# Nanobody recognition of a ferredoxin:thioredoxin reductase

The target is ferredoxin:thioredoxin reductase from Spirochaetaceae.

Target sequence: MKQRTVEETQHFIDKAARHYGWVPVGDAQFRQRIAQGLTDNVNRYGYYLCPCRDGEGLRQEDRDIICPCTYAAPDIADYGQCFCGLFLSPEKSREGGDVSQIPERRPLER

Starting nanobody, numbered sequentially along the chain: EVQLVESGGGLVQAGGSLRLSCVASGIIISENTMAWYRQPPGNERDWVATIFDRRLMYADSVKGRFTVSRDNAKNTLYLQMNSLEPEDTATYYCWDHENFIWGQGTLVTVSS

The predicted pose of the binder on its target:
């Protein structure tokens, strides 16, 4: 029985950032916490469900919040960071990379 | 295997219009987050527009001028570009968010 490790998730984070031209958050403890949440979710649900949102645990229902989420590119364009703060624009990273809460772009549908 | 093939680029005068197409295979585009990015000469790729379900999102620099849409029967994503400016000159890429797949790109050149 194969379980995904947090180290594999850290590699996924780096790979995703390279594809988009984003920079992972520099605070190692914060990054590790988000990576652990992603690891727990992929092992529980079979996909990297956003650890900062309440998903349904059903892939079809959660497609827009599988990391990197559908809202990451617009949020990075507007705020320099994604909702969870895991990915930053290069500019925000160069400016110190401080993450904050940003408005939720996802419609609430329950 | 997922493939994205862009077309419709070309040379156009400022103020003109152009429609880009991205034909997809190996996915059903209506089920995925799909996006357009562009790479100006000598620069990094910039996000342009995203479509997921009925949600359309645009970069501030293109709002009101560009429209993303899709034709599900043809499994094709479109970018309608109006009121083109020289600053819109770039290679435009179709992106499948779910599979991390880029198309090959199509060049748009806007002359003044």

All structures and outcomes described here are computed predictions, untested by experiment.

## CDR2 and CDR3 contacts

The first candidate carries R55K+F100Y. The nanobody's R55 forms a salt bridge with target D64, hydrogen-bonds to Y71 and rests against P107, while its F100 lies against target A16, H19, Y20 and P68. The candidate ranks lower than the starting design, which remains the template. Y100 adds contact with target F12 and a hydrogen bond to the C67 backbone, but K55 only grazes Y71. The losses at 55 may outweigh the gains at 100.

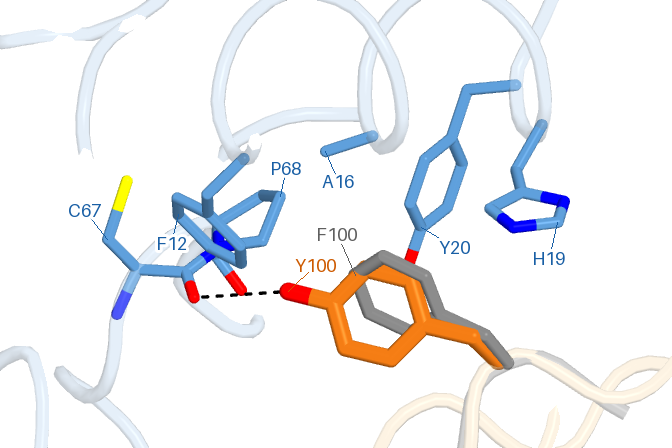
F100Y beside target F12, A16, H19, Y20, C67 and P68, with the old side chain gray, the new one orange and target residues blue. Each close-up shows one of several predicted models, with close polar atoms joined by dashes; the text counts only contacts that most of the models share.

H97Y+E98Q alters CDR3, where H97 hydrogen-bonds to target Y20 and the P68 backbone and touches P68 and T70, and E98 just reaches target R63. The predicted effect is negative. Y97 retains only contact with Y20, Q98 has no steady partner, and binder N32 loses its hydrogen bond to R63. Tyrosine is probably too long to reproduce histidine's bonds.

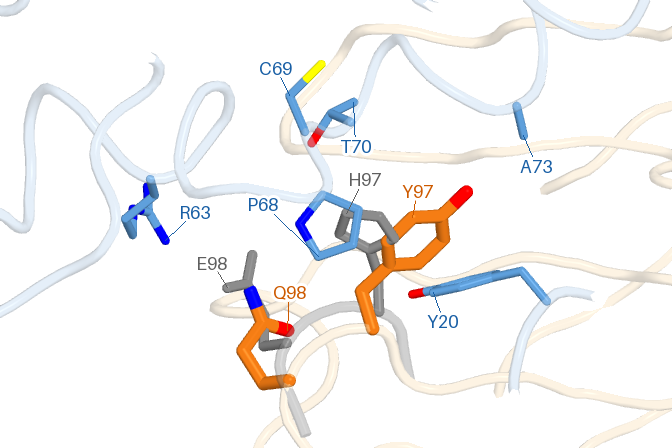
H97Y+E98Q with target Y20, R63, P68 and T70.

R55L+E98D replaces the arginine that meets target D64, Y71 and P107, and shortens the acid near target R63. This candidate is superior by the score and becomes the template. L55 gives up the polar bonds but lies against Y71 and P107, whose rings suit a hydrophobic neighbor, and D98 forms a salt bridge with R63. Binder M57 also gains contact with target R105, and binder W102 bonds to the H19 backbone. Either mutation, or both, may be responsible.

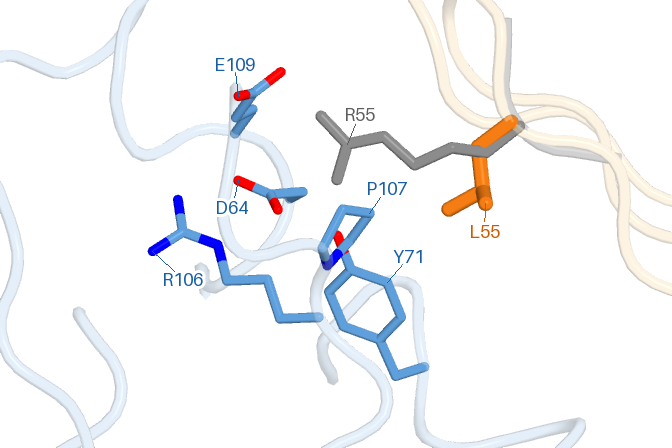
R55L with target D64, Y71 and P107.

In M57Q+F100E, polar side chains replace a methionine touching target Y71, P74 and R105 and a phenylalanine now touching target F12, A16, H19, Y20 and P68. The candidate ranks far lower. No reliable binding geometry emerges, plausibly because both largely nonpolar patches lose their partners, and burying a glutamate is costly.

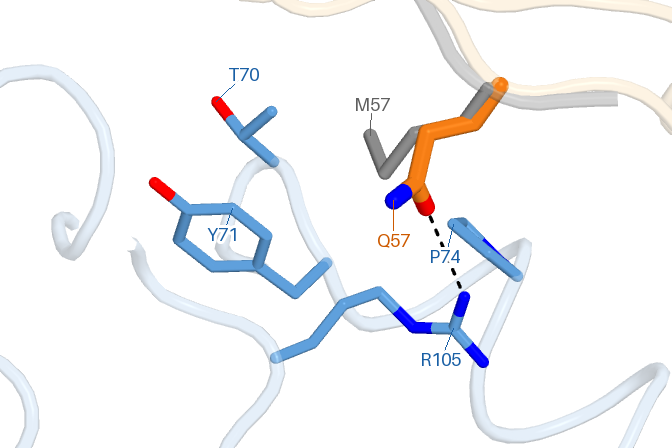
M57Q with target T70, Y71, P74 and R105.

## Around target R63, T70 and Y71

T33R+L55I changes the CDR1 threonine that touches and hydrogen-bonds to target T70, along with the leucine against target Y71 and P107. It is inferior to the template by the score. R33 bonds to the target backbone at R63, I66 and P68, and I55 shifts to T70. Binder N32, F52 and M57 lose contact with R63, T70 and R105, respectively, suggesting that the long arginine makes its bonds at its neighbors' expense.

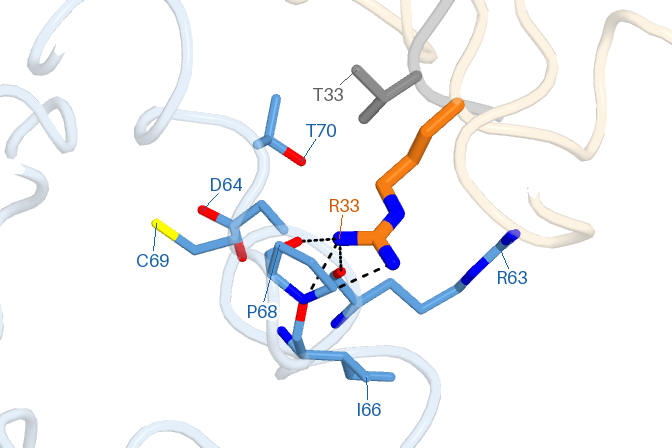
T33R with target R63, I66, P68 and T70.

L55G+L56P removes the side chain facing target Y71 and P107 and substitutes its neighbor, which has no steady target contact. A weaker binder is expected. Neither new residue engages the target, and binder T33 loses T70. Binder R54 gains a salt bridge to target D64 but also approaches the like-charged R106. Flexible glycine beside constrained proline probably reshapes CDR2.

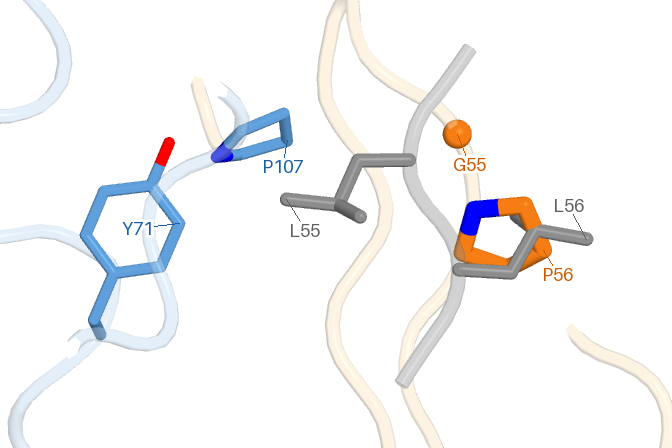
L55G+L56P with target Y71 and P107.

M57I+F100L keeps both positions hydrophobic: M57 spans target Y71, P74 and R105, and F100 covers the patch around target Y20. The predicted effect is strongly negative. I57 reaches only P74, and L100 only Y20. Hydrophobicity alone seems insufficient without methionine's reach or an aromatic ring's breadth.

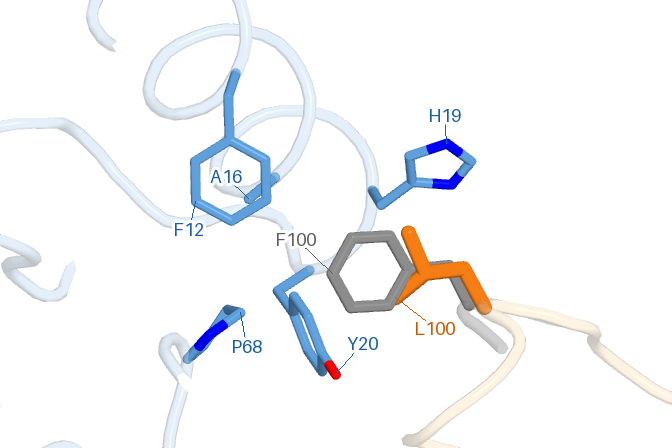
F100L with target F12, A16, H19, Y20 and P68.

F52R+L55I replaces a CDR2 ring lying against target D64 and T70, together with the leucine at target Y71 and P107. The candidate ranks much lower. R52 ends up against target R63, and I55 holds only P107. Repulsion between the arginines is a likely cost, added to the loss of the ring's contacts.

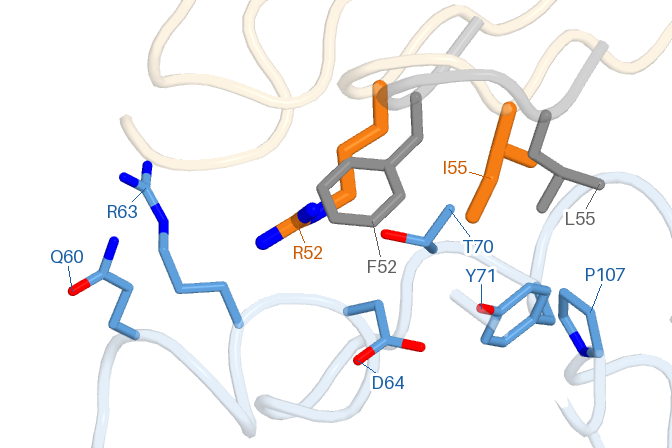
F52R+L55I with target R63, D64, T70, Y71 and P107.

N32E+L55M exchanges the asparagine that hydrogen-bonds to target R63 and the leucine beside target Y71 and P107. By the score it is greatly inferior. M55 preserves leucine's contacts, but E32 scarcely meets R63, binder T33 loses its bond to T70, and binder M57 loses R105. An opposite charge apparently does not ensure a salt bridge if the geometry is unsuitable.

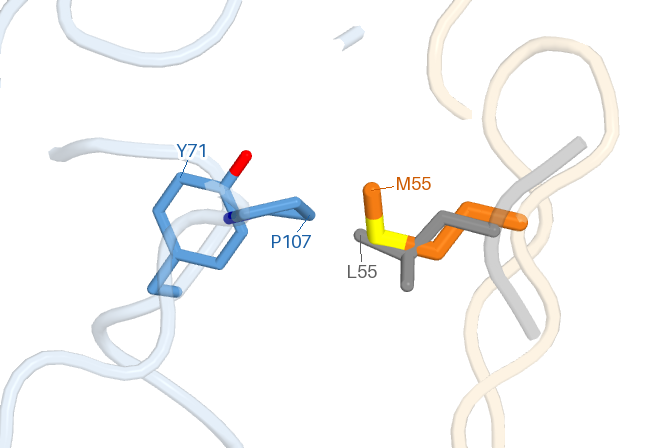
L55M with target Y71 and P107.

F52N+L55Q puts amides in place of the hydrophobic residues covering target D64, T70, Y71 and P107. The candidate is expected to be a much weaker binder. Its position on the target cannot be modelled with confidence, which suggests that CDR2 needs nonpolar surface here.

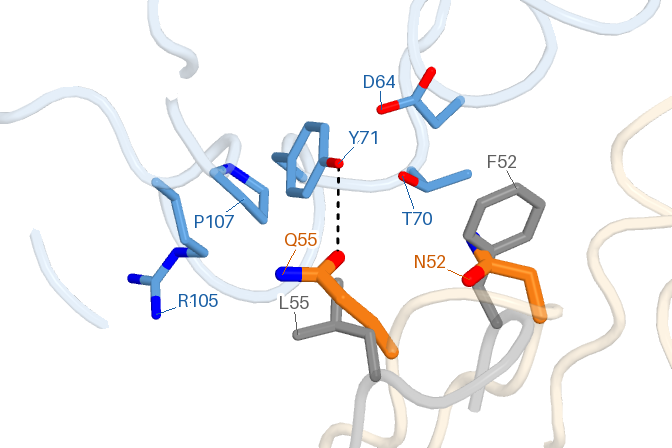
F52N+L55Q with target D64, T70, Y71 and P107.

## Partners of target Y20, R63 and neighboring residues

N32V+W95R changes the asparagine bonded to target R63 and the CDR3 tryptophan that touches and hydrogen-bonds to target Y20. The rank is essentially unchanged, and the template is kept. R95 reproduces both interactions with Y20, and the backbone of binder H97 gains a bond to it. V32 makes no steady contact, and the salt bridge from binder D98 to R63 disappears. Gains and losses may cancel, and tryptophan appears dispensable at 95.

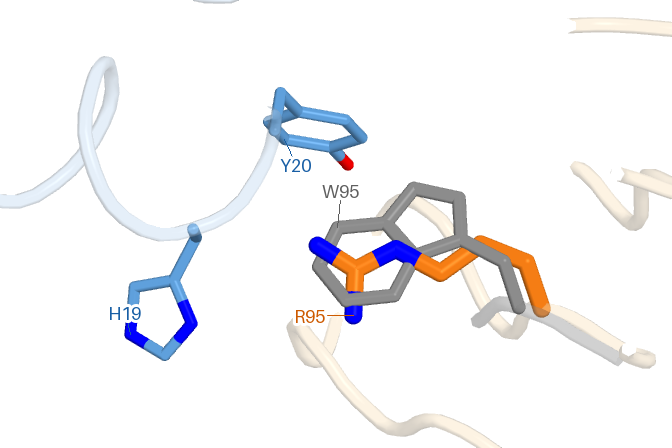
W95R with target H19 and Y20.

T50V+D98A alters a threonine at the fringe of target T70 and the aspartate paired with target R63. The predicted effect is strongly negative. V50 remains marginal, A98 has no steady partner, and binder N32, F52 and M57 lose R63, T70 and R105, respectively. The missing salt bridge may contribute, but the preceding candidate lost it without falling in rank, so T50V or the wider loosening may also matter.

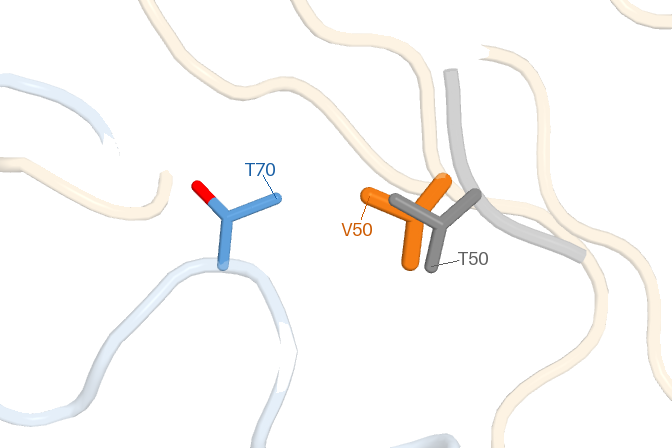
T50V with target T70.

W95F+H97W replaces two residues that hydrogen-bond to target Y20, of which H97 also bonds to the target's P68 backbone. The candidate ranks far below the template. The model finds no dependable arrangement of the complex. Phenylalanine cannot supply a side-chain hydrogen bond, and tryptophan may crowd position 97, as tyrosine seemed to.

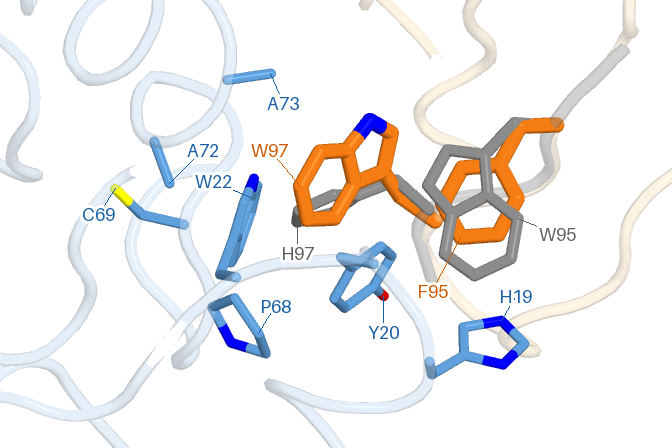
W95F+H97W with target H19, Y20, W22 and P68.

T33D+L55Y puts an acid at the threonine bonded to target T70 and a large ring at the leucine facing target Y71 and P107. Much weaker binding is predicted. The binding mode is uncertain, leaving no contacts to interpret. Repulsion between D33 and nearby target D64 is one possibility, and crowding by Y55 is another.

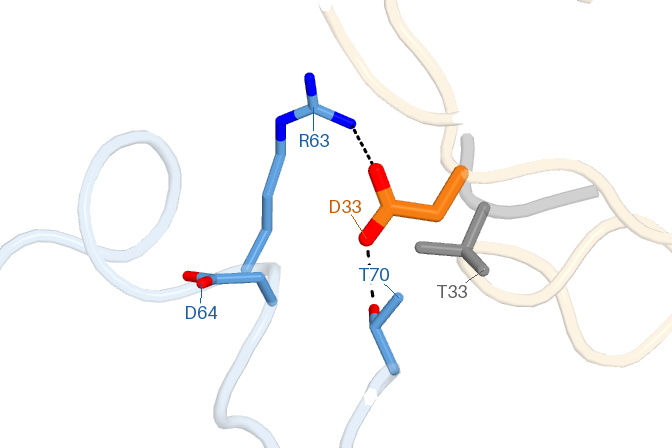
T33D with target R63, D64 and T70.

M57K+D98F changes the methionine against target Y71, P74 and R105 and the aspartate bridging to target R63. This pair is far inferior by the score. Again the nanobody has no well-defined placement. Lysine would bring positive charge near R105, while phenylalanine would leave R63 without its acidic partner.

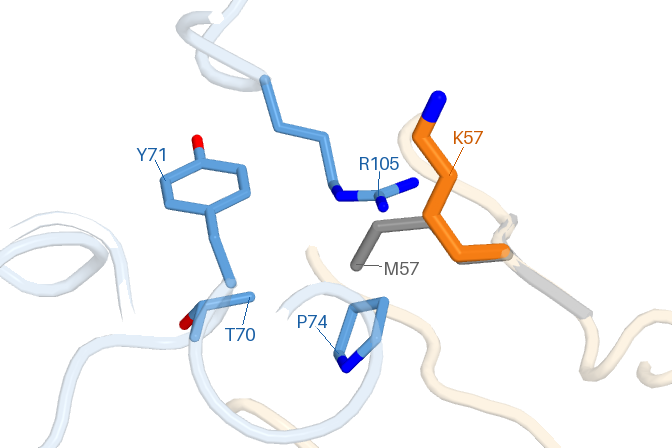
M57K with target T70, Y71, P74 and R105.

## The CDR1 and CDR3 loops

E31Q+L55I neutralizes a residue whose backbone bonds to target R63 and moves the branch point of the side chain at target Y71 and P107. The predicted effect is negligible, and the template stands. Both positions keep their contacts, though binder W102 loses its bond to the H19 backbone. A backbone bond needs no particular side chain, and isoleucine seems tolerable at 55. This points to T33R and F52R as the likelier liabilities in the earlier L55I candidates.

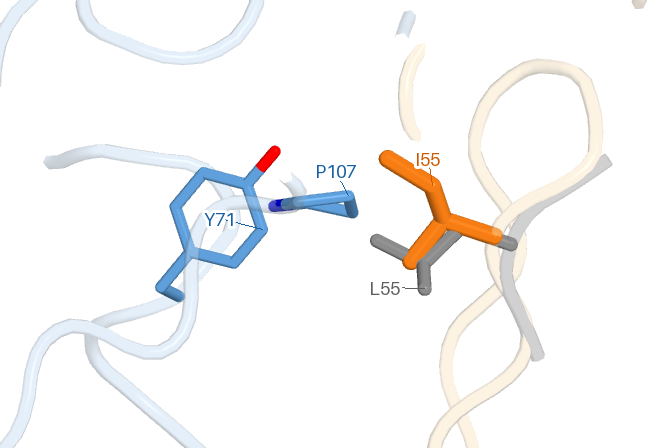
L55I with target Y71 and P107.

H97N+F100W shrinks the histidine bonded to target Y20 and P68 and enlarges the ring against target F12, A16, H19, Y20 and P68. The candidate is expected to be a stronger binder and becomes the template. N97 touches Y20, bonds to it through both side chain and backbone, and keeps the bond to the P68 backbone. W100 retains phenylalanine's contacts and extends to target K15, while binder W95 loses its bond to Y20. A compact polar residue and a broader ring seem to fit well together, though their contributions cannot be separated.

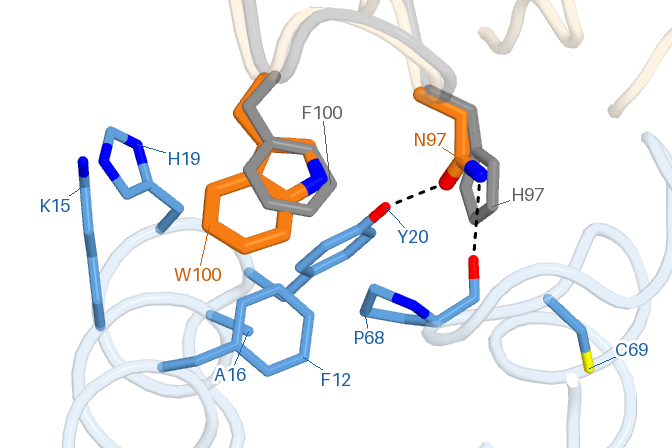
H97N+F100W with target F12, K15, A16, H19, Y20 and P68.

E31W+N32W places large rings at two CDR1 positions that hydrogen-bond to target R63, E31 through its backbone. The result ranks lower. Both tryptophans lie against R63, and W31 keeps the backbone bond and also touches target Q60, but the hydrogen bond from position 32 is gone. Added bulk appears to be a poor exchange in this polar region.

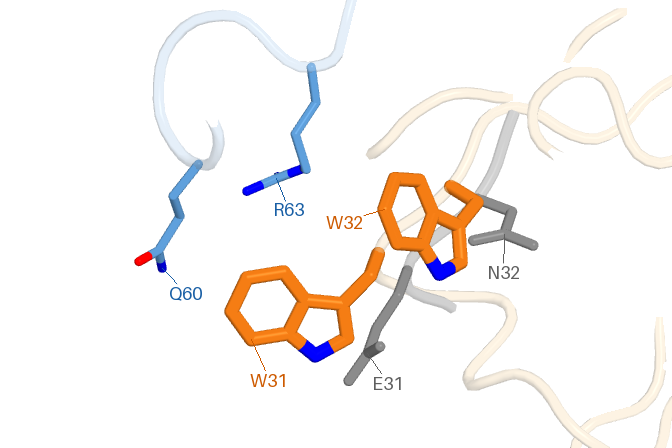
E31W+N32W with target Q60 and R63.

I28N+W95I changes a CDR1 isoleucine with no steady target contact and the tryptophan that now merely rests against target Y20. The predicted effect is positive, and both mutations enter the template. N28 stays clear of the target and I95 only brushes Y20, but binder W102 now lies against H19 and Y20 and gains a hydrogen bond to H19. The smaller residue at 95 may let W102 settle closer. Contacts do not explain any contribution from I28N.

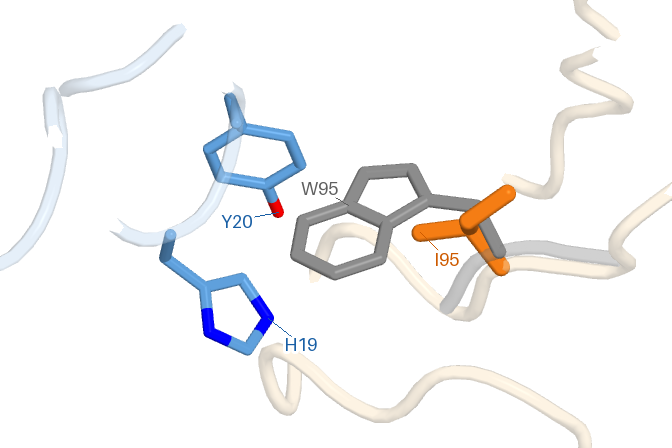
W95I with target H19 and Y20.

## The assembled interface

The best design carries I28N+R55L+W95I+H97N+E98D+F100W. It ranks far higher than the starting nanobody, and its interface is predicted with confidence.

Final sequence: EVQLVESGGGLVQAGGSLRLSCVASGINISENTMAWYRQPPGNERDWVATIFDRLLMYADSVKGRFTVSRDNAKNTLYLQMNSLEPEDTATYYCIDNDNWIWGQGTLVTVSS

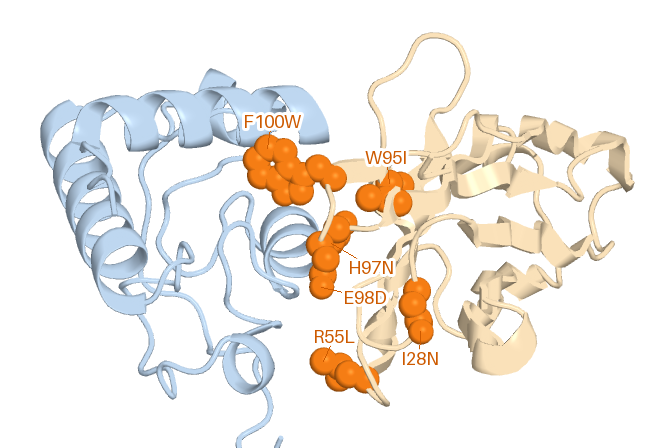
The whole final complex, with the target pale blue, the binder pale orange and side chains that differ from the start shown as orange spheres.

Because mutations came in pairs, the preferences at individual positions are inferences. On the target's helical patch at F12, K15, A16, H19 and Y20, together with P68, the predictions favor a broad aromatic at binder position 100, with tryptophan in the best design. Beside it they favor a compact hydrogen-bonding residue at 97, and room for W102 to meet H19 and Y20. Position 95 can be smaller than tryptophan.

Across target T70, Y71, P74 and P107, they favor a small hydroxyl side chain at binder 33, phenylalanine at 52, leucine or isoleucine at 55 and methionine at 57. Framework W47 covers target A73, P74 and A77, and framework E44 pairs with target R94. Target R63 is best served by a short acid at binder 98, asparagine at 32 and the backbone of 31.

The predictions disfavor large rings at binder 97 or across 31 and 32, charged residues at 33, and polar or charged replacements for the hydrophobic residues at 52, 57 and 100. Shorter-reaching hydrophobic residues at 57 and 100 also fare poorly, as does glycine with proline at 55 and 56, and positive charge is best kept away from target R63 and R105.